Side-chain edits in a minibinder against an NHLP leader peptide family natural product

The target was a bacterial protein described as an NHLP leader peptide family natural product.

Target sequence: MNNPLAKAIMRACSEPEYRARLINNPRKALEEEGIQVPEDVNVVIHESSEDVLRVVLPCMTAGLPDKSKEPFFGAVKDAPAGLGMEWRENLLVAEGRIDSTTAPALKRELLRAFWDVDLDLSHITFLSSAGLSALLAGQKHLQENDCKLRLLDVPEVINNVLEIAGFSEIFEMVDRSALESMSYLAGSEAPFLSAGPGTPFLVTGWGPPCS

Starting minibinder sequence: SNYNFLVVREGDQLILFLKVRGRVNTYRVKARHAKHMYEFLMDKYEDDPKAQAVIRRAYAVMKQLQ

Here is the predicted structure of the unmutated complex.
């Protein structure tokens, strides 16, 4: 093990006094292990805990997008060739082509939803008339169940297809950046999710772990 | 623990915070549609019996909040 950072981390896991120094003054604690941190680099130490998940992300370089292309693998069962789909909570992410051979699968996934769906189209490269029919069927299904469909990050080429076909005003289209701005304004409402009757303060569903 | 849940009712919606393998995901659904969300999640986690057990307990609570 010739990694001095790994040695420092292992020491922090076995020596409480060193761990405290590492948290309180990371630069000096790392220097104790022979690690010289450049002056223009900030060191931040985060502890994980049972009820707090901490995620460390790689540094973004030079403002260029990281070309980490995660292909969609198997999140949606029996996905057809040419269209990858994955449910991420209430978000449906789609990549590839929505044409006559793939549109039935998109329709099938939308018809499974009984919640408000954001459909991320940012990686869709083609939309046929069969695809338009699938989106309309999905919208009708959701509306019939008091839910809504929002098309997220629609590429310009797809938006042009929607406008030419006369459907641009039928679908709610939203950019992700606008949602991020609005979520800051609404994000403080989680602890006060409902001030009306039946508010969450009367119910705690954090049940014991299943054994 | 790596498997847990919390259900919160917000008006006519249920918000499920579901912890599976230490990761928490948040799901929203109309309270009257809780069964559909349950079936979706049971299918999604068909290979994780501990997740399925937690989802069953979460669904029992969602039914009480309907």
């Amino acid at each position: 093990m010739n990694n001095p950072l790994a040695k420092a981390i292992m020491r922090a896991c076995s020596e409480p006094e060193y761990r405290a120094r590492l948290i309180n003054n990371p630069r000096k604690a790392l220097e104790e292990e022979g690690i010289q941190v450049p002056e223009d680099v900030n060191v931040v130490i985060h502890e994980s805990s049972e009820d707090v998940l901490r995620v460390v992300l790689p540094c973004m370089t030079a403002g260029l997008p990281d070309k980490s292309k995660e292909p969609f693998f198997g999140a949606v069962k029996d996905a057809p060739a040419g269209l990858g789909m994955e449910w991420r909570e209430n978000l449906l992410v789609a990549e590839g082509r929505i044409d006559s051979t793939t549109a039935p699968a998109l329709k099938r996934e939308l018809l499974r939803a009984f919640w408000d769906v954001d459909l991320d189209l940012s990686h869709i490269t083609f939309l046929s008339s069969a695809g338009l029919s699938a989106l309309l069927a999905g919208q009708k299904h959701l509306q019939e169940n008091d839910c809504k469909l929002r098309l997220l990050d629609v590429p310009e080429v797809i938006n042009n297809v929607l406008e030419i076909a006369g459907f641009s005003e039928i679908f709610e289209m939203v950019d992700r950046s606008a949602l991020e701005s609005m979520s800051y304004l609404a994000g403080s409402e989680a602890p006060f999710l409902s001030a009306g009757p039946g508010t969450p303060f009367l119910v705690t569903g954090w049940g014991p772990p299943c054994s | 623990s790596n498997y847990n849940f919390l259900v919160v009712r917000e008006g006519d919606q249920l918000i499920l915070f579901l912890k599976v393998r230490g990761r928490v995901n948040t799901y929203r659904v109309k309270a009257r549609h809780a069964k559909h969300m349950y079936e979706f999640l049971m299918d999604k986690y068909e290979d994780d019996p501990k997740a399925q057990a937690v989802i069953r307990r979460a669904y029992a609570v969602m039914k009480q909040l309907q």

Every structure and every effect on binding reported here came from computation, not from experiment.

The first variant, with serine in place of Phe5 and isoleucine in place of Phe40, yielded a binder predicted to grip the target less firmly than the starting design. Phe5, on the binder's first strand, had rested against target Gly207, while Phe40, on its first helix, had packed against target Trp87, Arg112 and Trp115. The variant could not be placed reliably on the target. Losing two broad aromatic surfaces plausibly weakened the packing, but their contributions could not be separated.

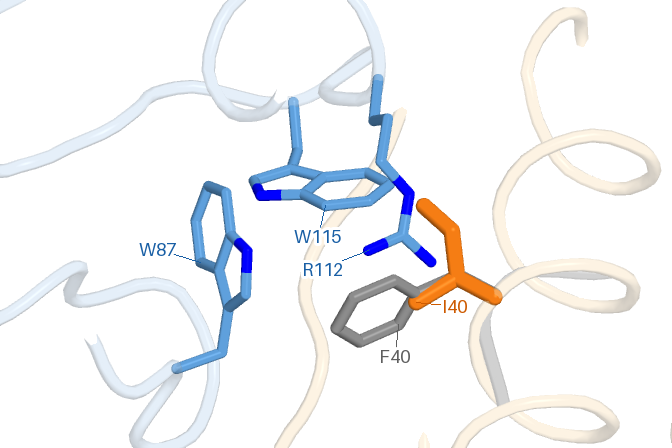
Isoleucine in place of Phe40, overlaid on the earlier pose, with the old side chain in gray, the new one in orange and target Trp87, Arg112 and Trp115 in blue. The close-ups each come from a single predicted structure, whose polar contacts are dashed; the text goes by what most predictions agree on, which may be fewer bonds.

Aspartate in place of Tyr27, isoleucine in place of Val61 and phenylalanine in place of Leu65 were together predicted to be affinity-reducing. Tyr27, on the third strand, had lain against target Glu89, whereas the two second-helix residues had no lasting target contact. No dependable pose emerged, though an aspartate beside Glu89 might have replaced packing with charge repulsion.

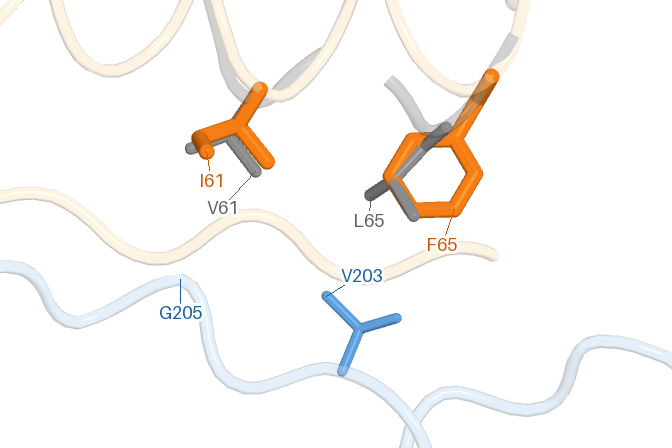
Phenylalanine in place of Leu65 and isoleucine in place of Val61, overlaid on the earlier pose with target Val203 and Gly205.

When valine was introduced in place of Met37 and glutamate in place of Phe40, the computed verdict for binding was impairment. Both original first-helix residues had touched target Trp115, and Phe40 had also reached Trp87 and Arg112. The new arrangement was uncertain, but a shorter side chain and a carboxylate probably covered the tryptophans poorly.

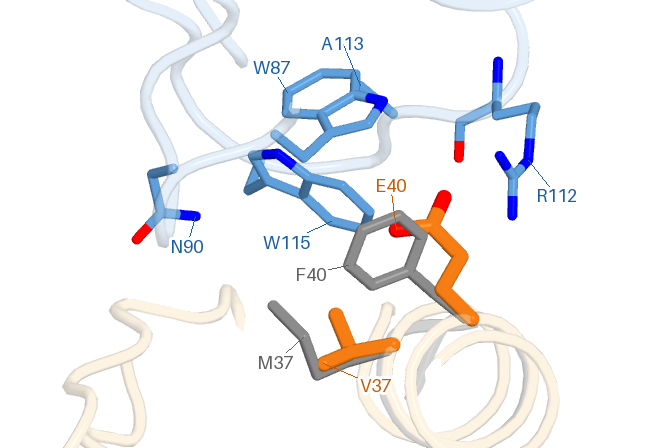
Glutamate in place of Phe40 and valine in place of Met37, overlaid on the earlier pose with target Trp87, Arg112 and Trp115.

From what the model indicated, lysine in place of Glu10 and glutamate in place of Ala53 likely diminished binding. Glu10, on the first strand, had no consistent partner, and Ala53, on the second helix, had only grazed target Cys210. The variant had no reliable pose, and these sparse contacts did not explain the loss.

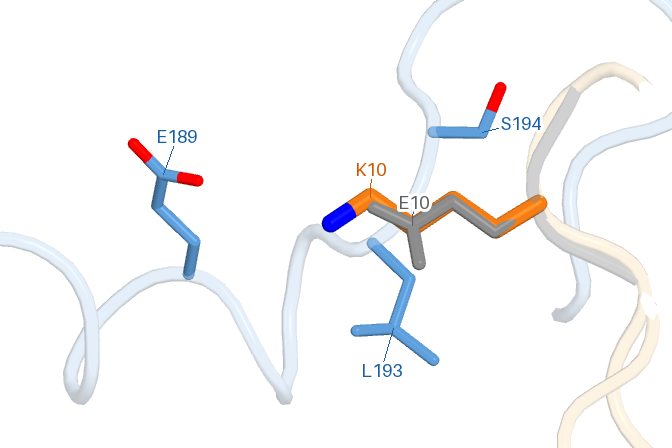
Lysine in place of Glu10, overlaid on the earlier pose with target Glu189, Leu193 and Ser194.

According to the prediction, tyrosine in place of Arg9 made the binder worse at holding the target. This edit exchanged a positive charge for an aromatic ring on the first strand. Arg9 had made no persistent target contact and the tyrosine could not be located with confidence, so the cause remained unclear.

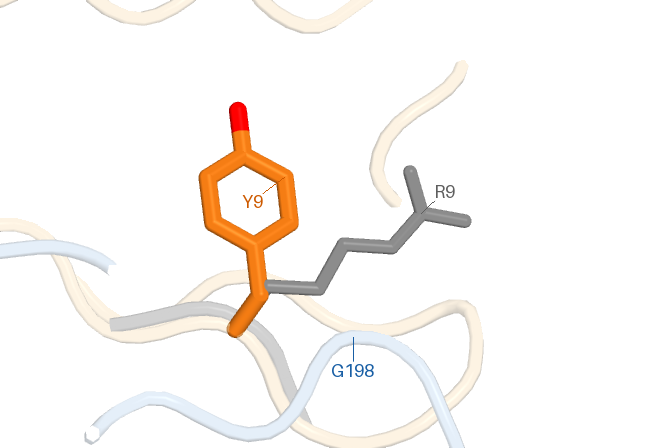
Tyrosine in place of Arg9, overlaid on the earlier pose with target Gly198.

Alanine in place of Asn2 and phenylalanine in place of Tyr27 yielded a binder expected to grip the target less firmly. Asn2, in the opening loop, had no regular partner, while Tyr27 had packed against target Glu89. The variant's placement was unresolved. Since phenylalanine kept the ring, the tyrosine hydroxyl may have mattered beside this polar residue, although the Asn2 edit could also have been responsible.

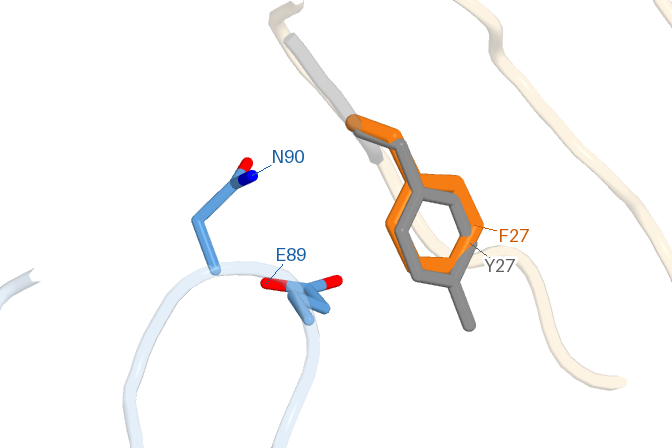
Phenylalanine in place of Tyr27, overlaid on the earlier pose with target Glu89 and Asn90.

Lysine in place of Arg32 was predicted to be affinity-enhancing. From the loop before the first helix, arginine had formed a salt bridge with target Asp146 and a hydrogen bond to the backbone of target Asn145. In a shifted pose, lysine lost that hydrogen bond but kept the salt bridge and packed against Asp146. Its slimmer charged end may have fitted the aspartate more comfortably. This variant replaced the starting design as the best design so far.

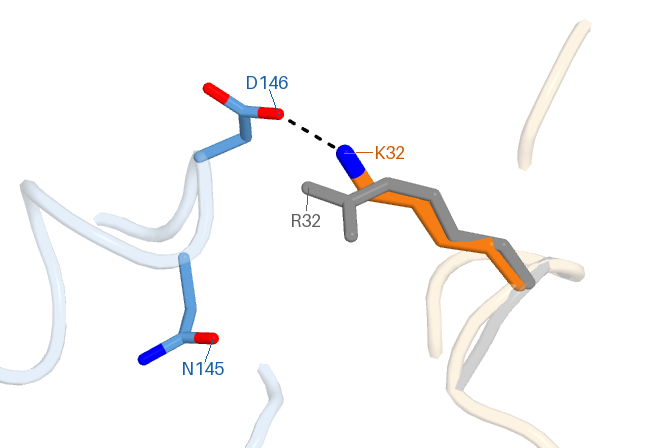
Lysine in place of Arg32 beside target Asn145 and Asp146, with the old binder overlaid on the new pose.

With histidine in place of Glu10, phenylalanine in place of His33 and valine in place of Met37, the computed verdict was a large impairment of binding relative to the Lys32 design. His33, in the same loop as Lys32, had packed against target Phe114 and Asn145 and hydrogen-bonded to the Asn145 backbone. Met37 had touched target Trp115, and Glu10 had no steady partner. No trustworthy pose resulted. Phenylalanine could not supply histidine's side-chain hydrogen bond, which may have compounded valine's shorter reach.

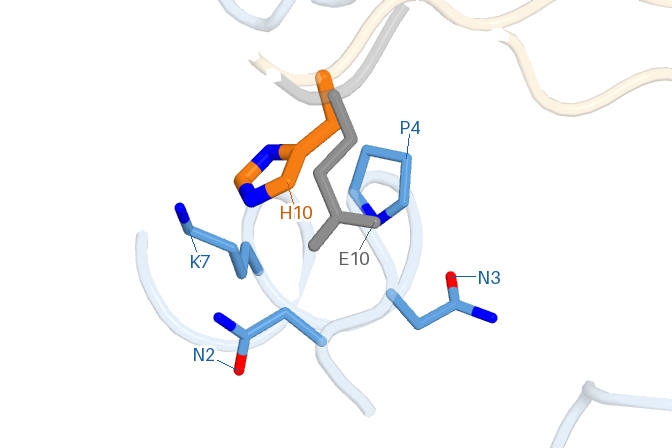
Histidine in place of Glu10, overlaid on the earlier pose with target Asn2, Asn3, Pro4 and Lys7.

The model suggested that tyrosine in place of Phe17 and leucine in place of Phe40 likely diminished binding greatly. Phe17, on the second strand, had met target Trp206, and Phe40 had retained its contacts with target Trp87, Arg112 and Trp115. Although both edits were chemically conservative, the variant found no convincing placement. An added hydroxyl at one aromatic contact, a missing ring at the other, or both may have been costly.

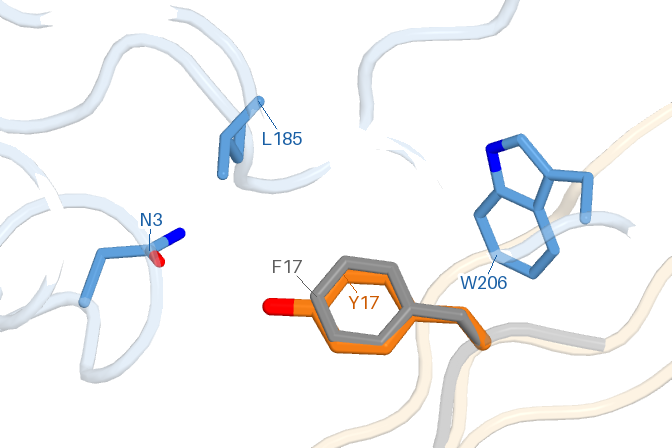
Tyrosine in place of Phe17, overlaid on the earlier pose with target Asn3, Leu185 and Trp206.

According to the prediction, glutamate in place of both Leu6 and Lys50 made the binder better at holding the target. Leu6, on the first strand, had leaned on target Trp206, but in the shifted pose Glu6 made no lasting contact. Position 50, on the second helix, had none before or after. The binder became more negative, but these contacts did not account for the gain. Both edits joined Lys32 in the best design so far.

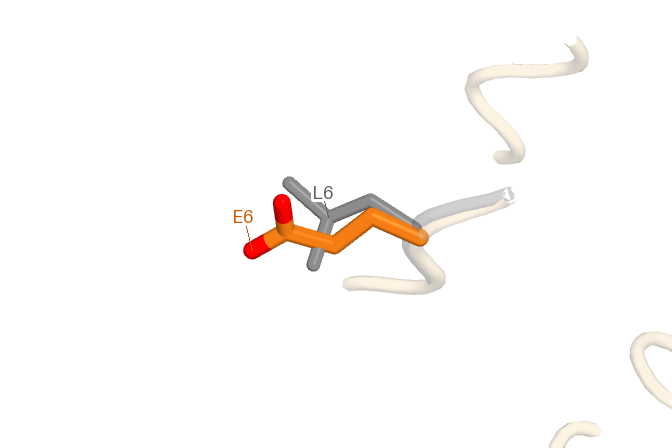
Glutamate in place of Leu6, with the old binder overlaid on the new pose and no target residue near enough to draw.

Asparagine in place of Arg28, serine in place of Met37 and tyrosine in place of Asp43 yielded a binder predicted to grip far less firmly than that design. Arg28, on the third strand, had made a backbone hydrogen bond to target Asn90. On the first helix, Met37 had contacted target Trp115, and Asp43 had formed salt bridges with target Lys77 and Arg112. The new pose was uncertain, but tyrosine lacked the charge for those bridges and serine offered little nonpolar surface, so both were plausible liabilities.

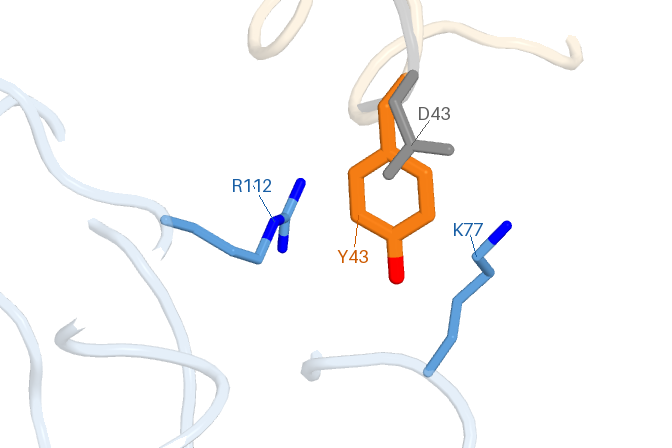
Tyrosine in place of Asp43, overlaid on the earlier pose with target Lys77 and Arg112.

Methionine in place of Arg28, glutamate in place of Lys30 and tyrosine in place of His33 were computed to be strongly affinity-reducing. Lys30, on the third strand, had lain against target Asp146, while Arg28 had bonded to target Asn90 and His33 had engaged target Phe114 and Asn145. The new contacts could not be assigned. Glutamate may have repelled Asp146, and tyrosine may have been too long to reproduce histidine's hydrogen bond.

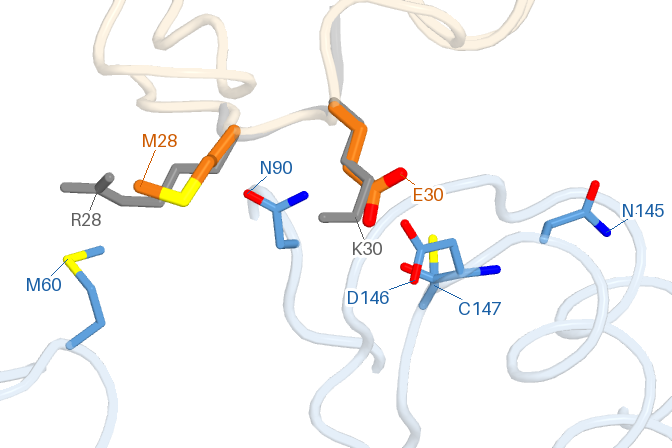
Methionine in place of Arg28 and glutamate in place of Lys30, overlaid on the earlier pose with target Asn90, Asn145 and Asp146.

When tyrosine was introduced in place of Arg28 and leucine in place of Phe40, the predicted verdict for binding was severe impairment. No pose was well supported. The backbone bond from Arg28 to target Asn90 did not in principle require arginine, which cast suspicion on the loss of the ring against target Trp87, Arg112 and Trp115. Neither edit, however, was tested alone.

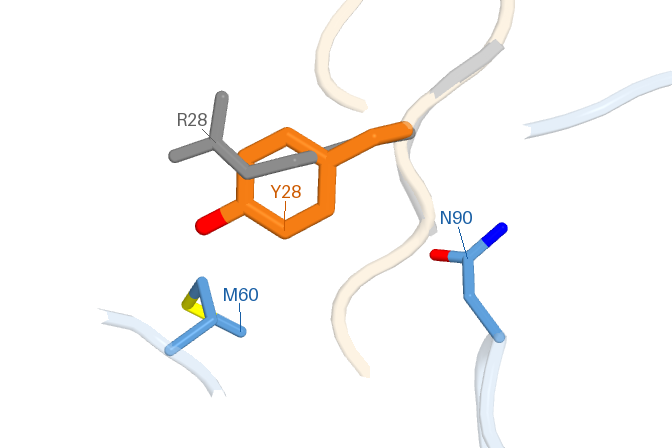
Tyrosine in place of Arg28, overlaid on the earlier pose with target Met60 and Asn90.

From what the model indicated, histidine in place of Lys30, glutamine in place of Lys32 and methionine in place of His33 likely diminished binding by a wide margin. Both lysines had contacted target Asp146, Lys32 with a salt bridge, and His33 had sat against target Phe114 and Asn145. The variant could not be positioned dependably. Removing the lysine charges and the histidine hydrogen bond probably left this target loop without suitable partners.

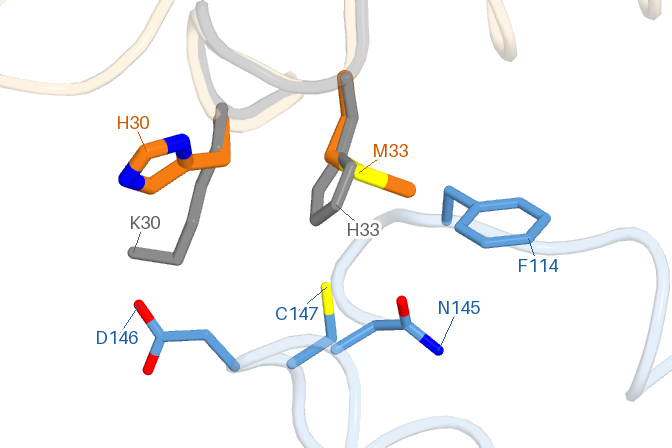
Methionine in place of His33 and histidine in place of Lys30, overlaid on the earlier pose with target Phe114, Asn145 and Asp146.

According to the prediction, alanine in place of Arg28 and glutamate in place of Phe40 made the binder much worse at holding the target. Without a reliable pose, the fate of the backbone bond to target Asn90 was unknown. Glutamate could in principle have paired with target Arg112, but was presumably a poor substitute for a ring against target Trp87 and Trp115.

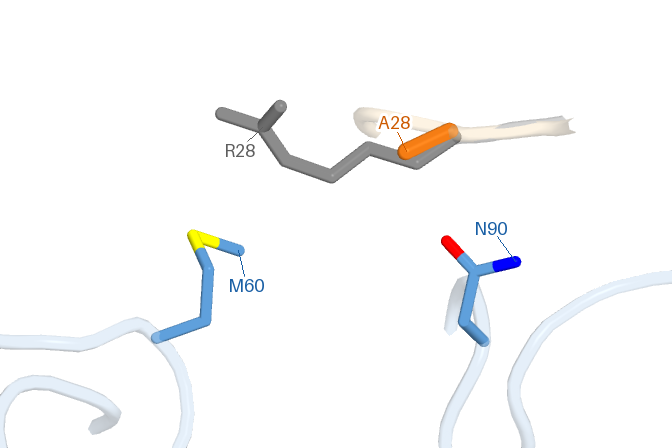
Alanine in place of Arg28, overlaid on the earlier pose with target Met60 and Asn90.

Arginine in place of Val8, glutamate in place of Asn25 and alanine in place of Val54 yielded a binder predicted to grip the target more firmly than the best design so far. The binder adopted a different pose. On the first strand, where Val8 had by then no steady contact, Arg8 packed against target Leu202, perhaps through the long hydrocarbon portion of its side chain. Glu25, on the third strand, touched target Glu89 as asparagine had, despite their like charges, and position 54 on the second helix remained without a partner. All three edits were kept, though none could be credited individually.

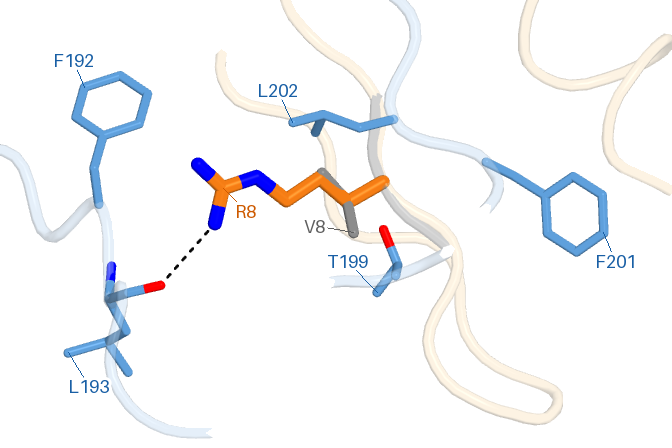
Arginine in place of Val8 near target Phe192, Leu193, Phe201 and Leu202, with the old binder overlaid on the new pose.

This variant was the best overall, carrying Glu6, Arg8, Glu25, Lys32, Glu50 and Ala54. It was predicted to bind far better than the starting design, and its interface was modelled with confidence.

Final sequence: SNYNFEVRREGDQLILFLKVRGRVETYRVKAKHAKHMYEFLMDKYEDDPEAQAAIRRAYAVMKQLQ

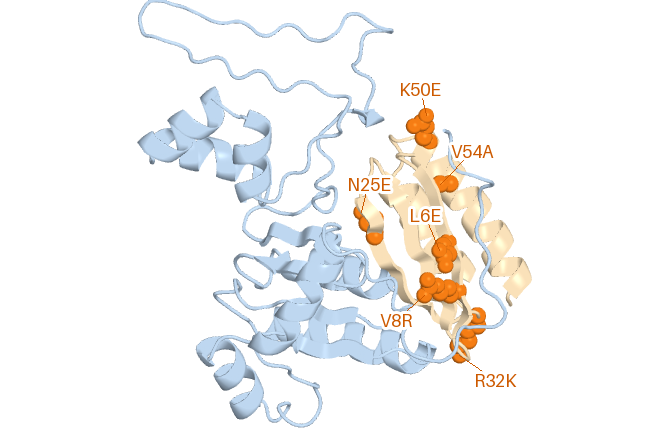
The whole final complex, with the target in pale blue, the binder in pale orange and the side chains that differ from the start as orange spheres.

The predictions favored a binder whose first helix matched the target's aromatic and basic surface. Phe40 lay against target Trp87, Arg112 and Trp115, Met37 against Trp115 and His36 against Phe114. Acidic Asp43 paired with target Lys77 and Arg112, and binder Glu46 also reached Lys77. Just before that helix, the favored residues were a hydrogen-bonding histidine at position 33 for target Asn145 and lysines at 30 and 32 for target Asp146. Only the advantage of Lys32 over arginine was isolated by a single edit.

On the third strand, binder Thr26 and Arg28 supplied backbone hydrogen bonds to target Glu89 and Asn90, with Tyr27 packing alongside. Contacts toward the target's C-terminal region were more changeable, and ended with binder Phe5, Arg8 and Phe17 against target Gly205, Leu202 and Pro191, respectively. Although most of the evidence came from combined edits, the predictions favored keeping Arg9, Tyr27 and His33, and avoiding a nonaromatic residue at binder position 40, a shorter side chain at 37, loss of the acid at 43 or loss of positive charge facing target Asp146.